# Design review: a nanobody against a GIY-YIG nuclease family protein

The surface covered by this nanobody was mainly a helical stretch of a GIY-YIG nuclease family protein from Eubacteriales, where hydrophobic side chains lay among acidic ones. All structures and binding effects were computed with a model, not measured.

Target sequence: MDKEKKKALRAQYDQRKPDMGIVCWQNGEKMWIAVSKDAKSDYNSSLFQLQLGIWPNREMQKAFTDNPDSFQWSLLKKLDYKERDEEHSDDLEFLYMMCMDEYPDAQQMRPGKR

Starting binder: EVQLVESGGGLVQPGGSLTLSCAASGFTLSGSINAWYRQAPGKKRELVAGILRFGSTQYMDSVKGRFTISRDNAKNSVYLQMNSLRAEDTAVYYCARITFYGIFRPPKIHWGQGTLVTVSS

Here is the predicted structure of the unmutated complex.
């Protein structure tokens, strides 16, 4: 791949606008939620780790291993944002707080981290 | 000293409209996260609507399409337009400013005093 094509691909990646918001893996009535600045990337990464048996959330990993076909992914709340490079952490924490109010039995998807 | 003062509550018939106002003093609302909460008798205080740092808005499902939150930075004020009011909207409405301190501390919520909205025939 020449330098000009590699430079164009990097520019395209830097300008893409991923979905940000609160993401969820759900197994029946159990819900695990997390803040995400790139919902598709977090889906791919979490699914890959769950399939390998190395996801850090032990309860979630056991549930997945026992019945992987029951796991469903969703974007519970989407952040409407203008620029990807703005600071979105506070807005995403607010959306997380909203989700916990709506789904008080939801658990953190990542241990000790929203 | 930081204050949030709500106004505009009152008695209204079902299907009616009210506009709630929240004036801030002692700090600037621009670039902050502001919200309206409500508390009906015997119930927990619940979030109704939020306006985020860059102006995007969020609503609880039961008020979507009926309520609109807005912020006027020049007047240092937040508003809640409530249309198509229902009996279940009866509550004390509180203006709030929410400050997040990252992942290691809980958020701080500055509350207003509240304004009563009664929806009754």
């Amino acid at each position: 791949m020449d330098k000009e094509k590699k430079k164009a691909l990097r520019a395209q990646y830097d300008q893409r606008k991923p979905d940000m918001g609160i993401v969820c893996w759900q197994n029946g009535e159990k819900m695990w939620i997390a803040v995400s600045k790139d919902a598709k990337s977090d889906y791919n990464s979490s699914l890959f780790q769950l399939q390998l048996g190395i996801w850090p959330n032990r309860e979630m990993q056991k549930a997945f291993t026992d019945n992987p076909d029951s796991f469903q992914w969703s974007l519970l709340k989407k952040l409407d944002y203008k620029e990807r490079d703005e600071e979105h952490s506070d807005d995403l924490e607010f959306l997380y707080m909203m989700c916990m109010d709506e789904y008080p039995d939801a658990q953190q998807m990542r241990p000790g981290k929203r | 000293e930081v204050q949030l003062v709500e106004s505009g509550g009152g008695l209204v018939q079902p299907g009616g409209s009210l506009t709630l106002s929240c004036a801030a003093s002692g700090f600037t609302l621009s670039g902050s996260i502001n919200a309206w909460y409500r508390q009906a008798p015997g119930k927990k205080r619940e979030l109704v609507a939020g306006i985020l740092r860059f102006g995007s808005t969020q609503y609880m499902d039961s008020v979507k399409g009926r309520f609109t939150i807005s912020r006027d930075n020049a007047k240092n004020s937040v508003y809640l337009q409530m249309n198509s009011l229902r009996a279940e909207d009866t509550a004390v409405y509180y203006c709030a400013r929410i400050t997040f301190y990252g992942i290691f501390r809980p958020p701080k919520i500055h509350w207003g005093q509240g304004t009563l909205v009664t929806v009754s025939s």

Numbering is sequential along each chain, with no antibody scheme applied. At the start, binder residues Ile33, Leu47, Leu52, Ile98 and Phe100 surrounded target Phe94, drawing on the framework and all three binding loops (CDR1 to CDR3). Each variant was compared with its parent, the best design at that point.

## 1. I33W

The binder with I33W in CDR1 was a weaker predicted hit than the parent. Tryptophan kept isoleucine's contacts with target Asp90 and Phe94 and added a hydrogen bond to Asp91. However, binder Arg53 lost its hold on Asp91, and binder Phe54 left target Glu86, suggesting that the large ring displaced CDR2.

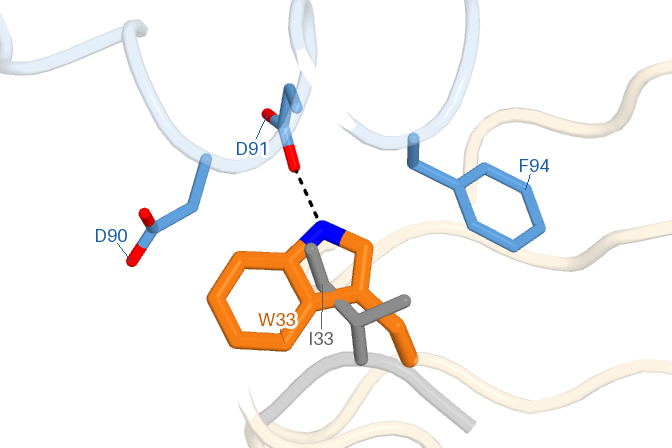
I33W beside target Asp90, Asp91 and Phe94, with the old side chain gray, the new one orange and target residues blue. Dashes in these pictures mark polar contacts in a single prediction; the description keeps to bonds found in a majority of the models.

## 2. Y59L

In the modelled complex, the Y59L variant bound about as favorably as the parent, which was retained. This CDR2 tyrosine only grazed target Lys77 and Met98, and leucine grazed Met98 alone, so there was apparently little to lose.

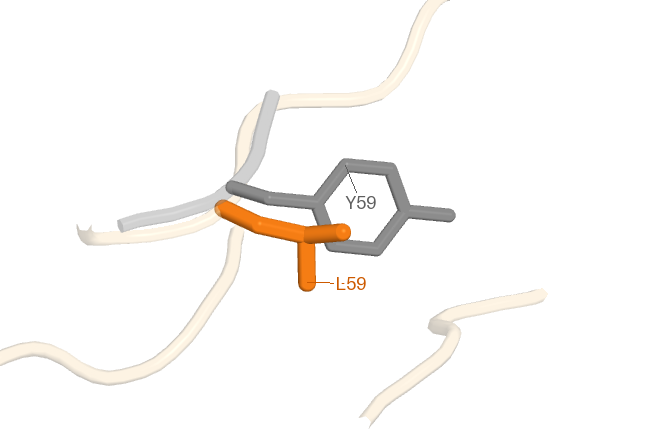
Y59L, with no target residue near enough to draw.

## 3. F100A

The computed interface for F100A, in CDR3, was far worse than the parent's. Phenylalanine had rested against target Asp90, Glu93 and Phe94. The variant could not be placed reliably on the target, but alanine was presumably too small to fill that space.

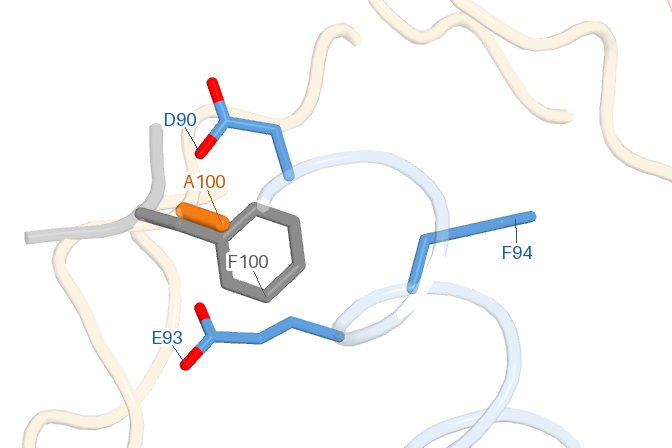
F100A with target Asp90, Glu93 and Phe94.

## 4. G50Y

Within CDR2, the G50Y change sharply decreased predicted affinity. Glycine had only brushed target Phe94, whereas tyrosine pressed against Phe94 and Leu95. Binder Leu47 lost Phe94, and binder Gln58 lost target Leu95 and Met98, so the ring probably took room that its neighbors needed.

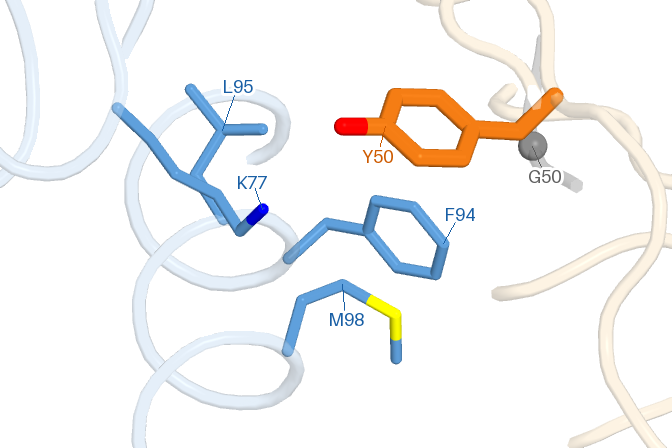
G50Y with target Lys77, Phe94, Leu95 and Met98.

## 5. Y59M

Introduced into the parent, Y59M produced no net change in predicted binding and was not kept. Methionine made no consistent target contact in place of tyrosine's glancing ones. As with leucine, this suggested that the side chain contributed little.

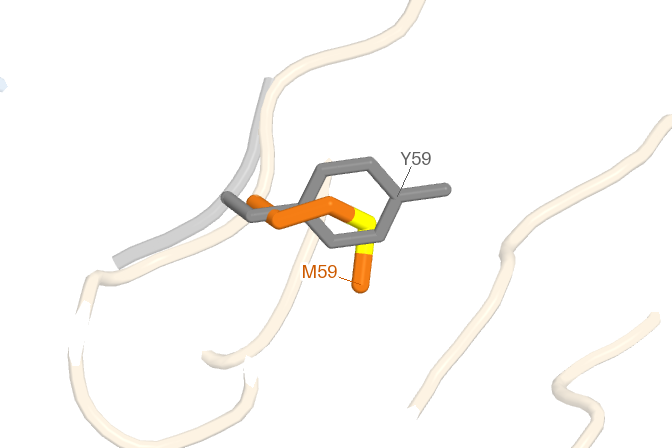
Y59M, with no target residue within drawing range.

## 6. I33M

When I33M was introduced into CDR1, predicted binding declined. Methionine still met target Asp90 and Phe94, and some contacts formed elsewhere. Yet binder Arg53 and Phe54 lost target Asp91 and Glu86, respectively, as they had with tryptophan. The shape of residue 33 seemed to affect how CDR2 sat.

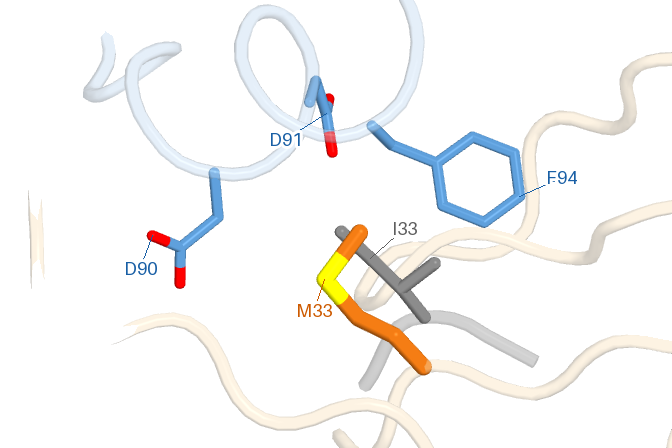
I33M with target Asp90, Asp91 and Phe94.

## 7. F100M

The binder with F100M was a stronger predicted hit and became the parent. Methionine kept the contacts with target Asp90, Glu93 and Phe94 and also reached Met97. Target Glu93 gained a backbone hydrogen bond from binder Gly102 and packing from Ile103, while binder Arg53 formed a salt bridge with target Asp90. A flexible hydrophobic chain probably let CDR3 settle closer to the helix than a rigid ring had.

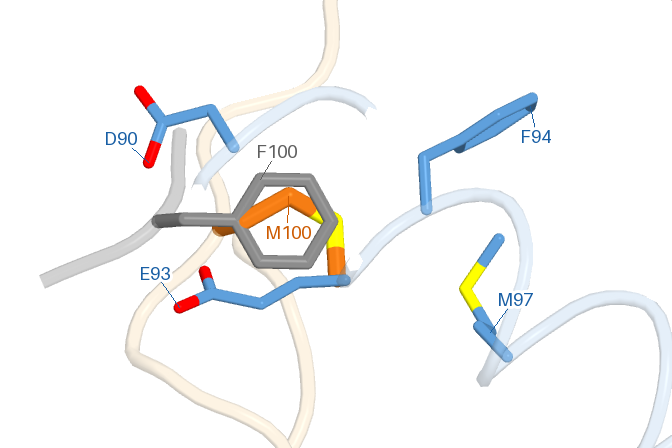
F100M with target Asp90, Glu93, Phe94 and Met97.

## 8. F104T

In the modelled complex, the F104T variant bound more favorably than the parent and was carried forward. This CDR3 phenylalanine had lain against target Gln108, which the smaller, polar threonine scarcely reached. The contacts did not explain the gain.

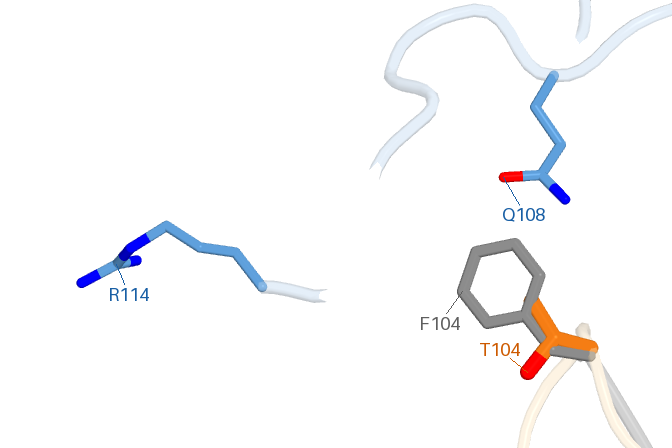
F104T with target Gln108 and Arg114.

## 9. I103V

The computed interface for I103V, in CDR3, was much poorer than the parent's. Isoleucine had packed against target Glu93 and Tyr96, but valine met Arg114 instead, and binder Met100 lost target Met97. Isoleucine's extra carbon may have helped seat the loop on the helix.

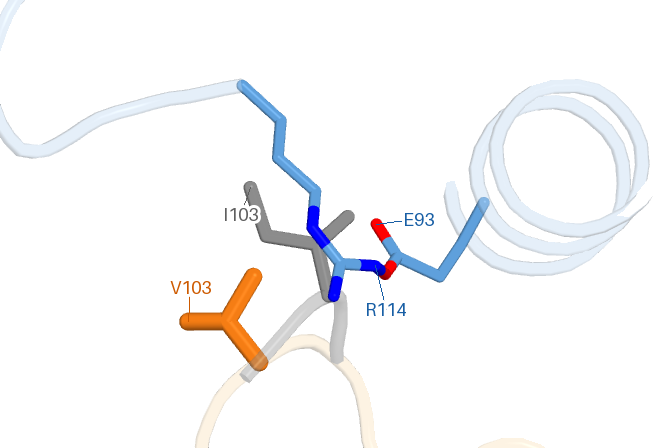
I103V with target Glu93 and Arg114, the old binder overlaid on the new pose.

## 10. I33R

Within CDR1, the I33R change greatly decreased predicted affinity. Arginine retained the contacts with target Asp90 and Phe94 and formed salt bridges with Asp90 and Asp91. Meanwhile, binder Arg53 stopped packing against both aspartates, and binder Leu47 lost Phe94. Matching the target's charge apparently could not make up for disturbing the neighbors.

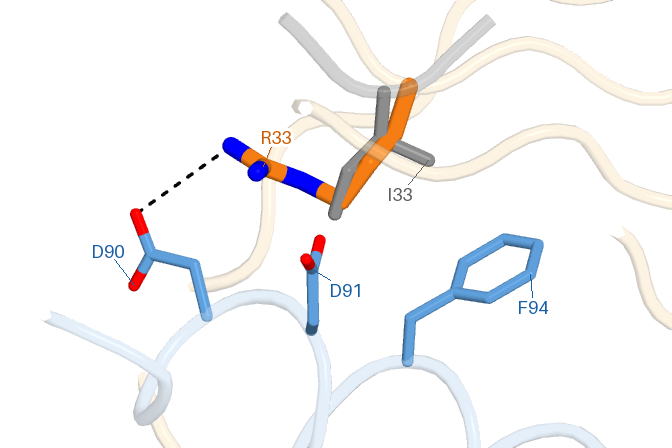
I33R with target Asp90, Asp91 and Phe94.

## 11. I98V

Introduced into CDR3, I98V left predicted binding essentially unchanged, and the parent stayed. Valine lay against target Phe94 as isoleucine had, so the shorter branched side chain seemed sufficient here.

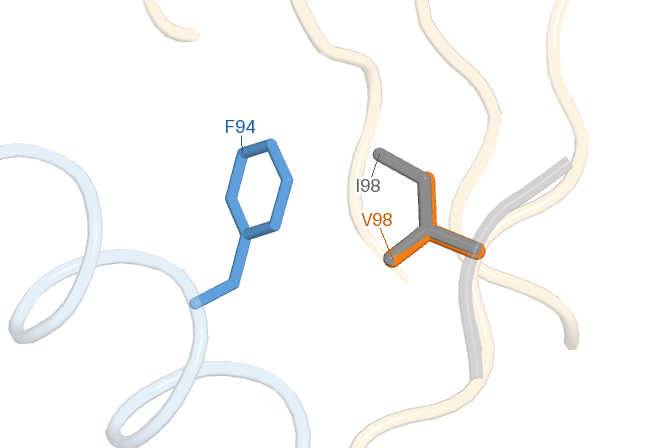
I98V with target Phe94.

## 12. F54L

When F54L was introduced into CDR2, predicted binding held steady, and the change was not adopted. Leucine preserved the contact with target Glu86 and added a backbone hydrogen bond to Asp91, while binder Arg53 lost its packing against target Asp90 and Asp91. The gains and losses may have cancelled.

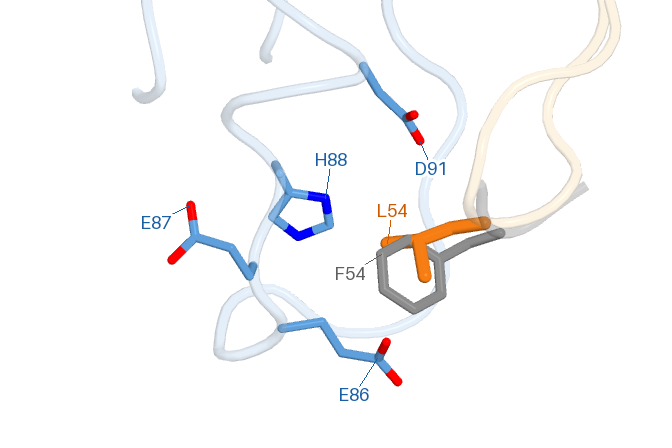
F54L with target Glu86, Glu87, His88 and Asp91.

## 13. I33M

The binder with I33M, this time built on the F100M/F104T parent, was a far weaker predicted hit. Methionine again kept isoleucine's contacts with target Asp90 and Phe94, and binder Arg53 again lost its packing against Asp91. That loss had been tolerated with F54L, so it was unlikely to be the whole cause. Taken together, the variants at position 33 suggested a need for isoleucine's compact, branched shape.

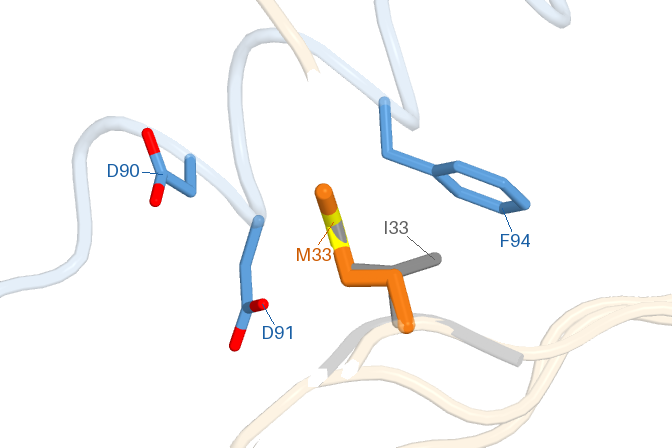
I33M in the F100M/F104T background, with target Asp90, Asp91 and Phe94.

## 14. Y101L

In the modelled complex, the Y101L variant bound about as well as the parent and did not replace it. Both side chains only skimmed target Glu93, so this CDR3 position appeared peripheral despite its closely engaged neighbors.

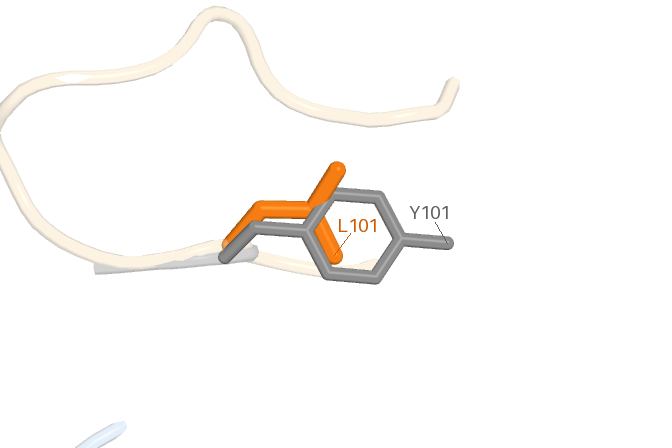
Y101L, with no target residue close enough to show.

## 15. M100Y

The computed interface for M100Y was far worse than the parent's. Tyrosine contacted target Asp90, Glu93 and Phe94 but lacked methionine's contact with Met97. Binder Gly102 lost its hydrogen bond to Glu93, and binder Ile103 came away from target Glu93 and Tyr96. This undid much of what F100M had brought, supporting the inference that an aromatic ring here held CDR3 off the helix.

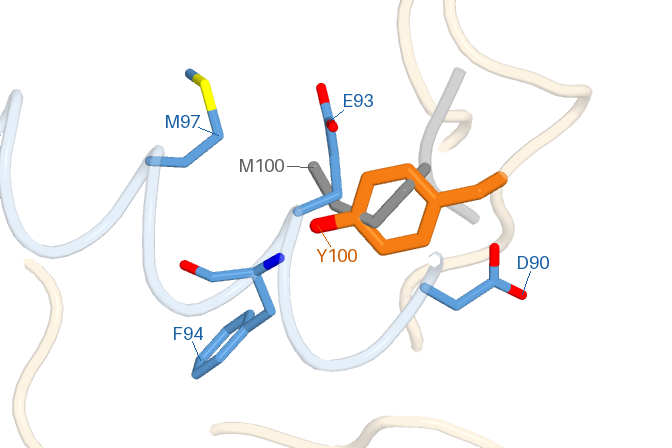
M100Y with target Asp90, Glu93, Phe94 and Met97.

## 16. R53G

Within CDR2, the R53G change decreased predicted affinity. The backbone hydrogen bond to target Asp91 survived, but arginine's packing against Asp90 and Asp91 disappeared, along with its hydrogen bond to the backbone of target Glu87. This acidic patch probably favored a long, positive side chain.

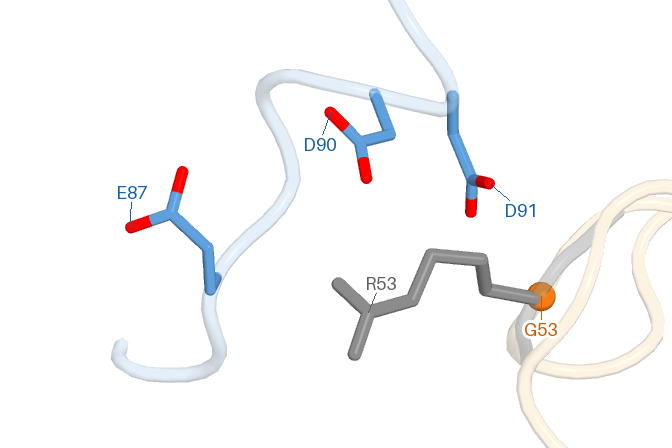
R53G with target Glu87, Asp90 and Asp91.

## 17. R53K

Introduced into the parent, R53K produced no net change in predicted binding, and arginine was retained. Lysine gave up the bond to target Glu87 but kept the backbone bond to Asp91 and formed a salt bridge with Asp90. Set beside glycine, this suggested that either basic residue could serve.

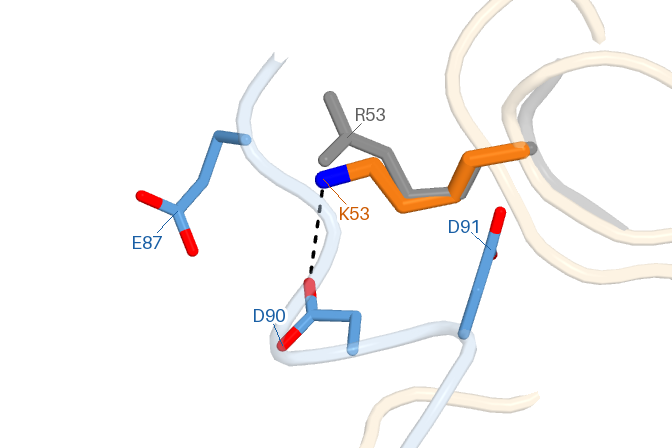
R53K with target Glu87, Asp90 and Asp91.

## 18. G102Y

When G102Y was introduced into CDR3, predicted binding declined steeply. Tyrosine leaned against target Glu93 in place of glycine's backbone hydrogen bond. Binder Met100 and Pro107 both lost target Met97, and binder Ile103 lost target Tyr96. The loop's close approach likely depended on glycine's small size or backbone freedom.

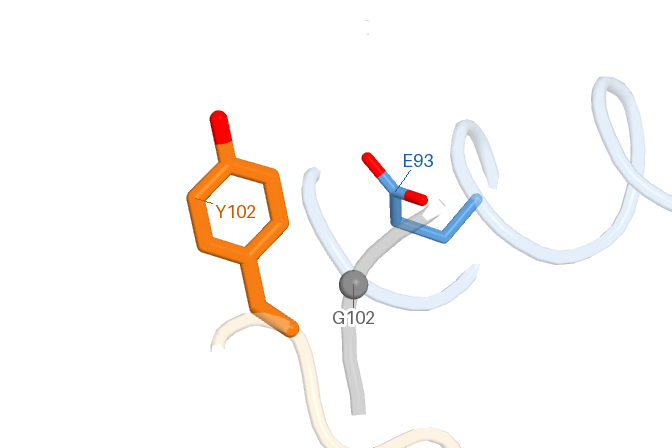
G102Y with target Glu93.

## 19. Q58D

The binder with Q58D in CDR2 was a stronger predicted hit than the parent, and the change was kept. Aspartate preserved glutamine's contacts with target Leu95 and Met98 and added a salt bridge to Lys77. Binder Met60, in the framework, gained contacts with target Met98, Asp101 and Glu102, although binder Arg53 stopped packing against Asp90. Pairing with a lysine at the edge of this largely acidic site plausibly drew that flank of the binder closer.

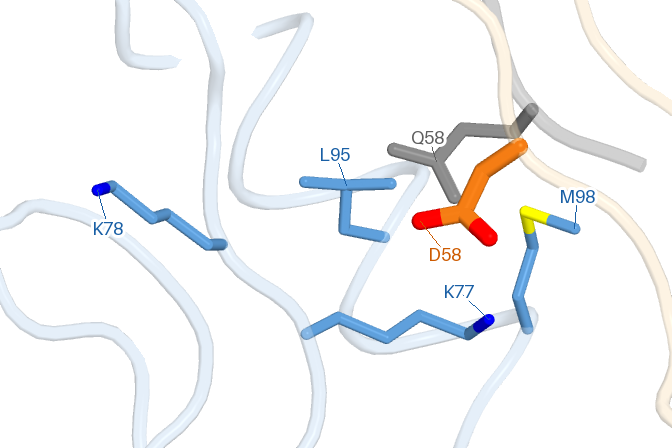
Q58D with target Lys77, Lys78, Leu95 and Met98.

## The resulting design

The best design overall was Q58D/F100M/F104T. It was predicted to bind far better than the starting nanobody, and its interface was modelled with confidence.

Final binder: EVQLVESGGGLVQPGGSLTLSCAASGFTLSGSINAWYRQAPGKKRELVAGILRFGSTDYMDSVKGRFTISRDNAKNSVYLQMNSLRAEDTAVYYCARITMYGITRPPKIHWGQGTLVTVSS

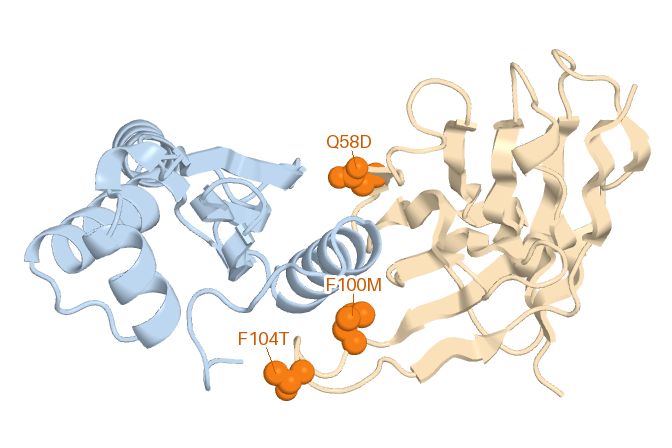
The whole final complex, with the target pale blue, the binder pale orange and the side chains that differ from the start as orange spheres.

## What the target wanted from a binder

The predictions favored a closely fitted hydrophobic cluster around target Phe94, supplied by binder Ile33, Leu47, Leu52, Ile98 and Met100. Position 33 did best with isoleucine, while position 98 also accepted valine. Position 100 preferred flexible methionine, which reached target Met97. Nearby, binder Gly102 and Ile103 appeared to hold CDR3 against target Glu93 and Tyr96.

Around that core, the predictions favored arginine or lysine at binder position 53, facing target Asp90 and Asp91, and aspartate at 58, facing target Lys77. Threonine outperformed phenylalanine at 104 for unclear reasons, and positions 54, 59 and 101 tolerated the changes tried.

The predictions argued against longer or bulkier side chains at 33, tyrosine in place of glycine at 50 or 102, alanine or an aromatic ring at 100, and shortening residue 53 or 103. Even a new hydrogen bond or salt bridge, as at position 33, could come with weaker predicted binding when the surrounding packing gave way.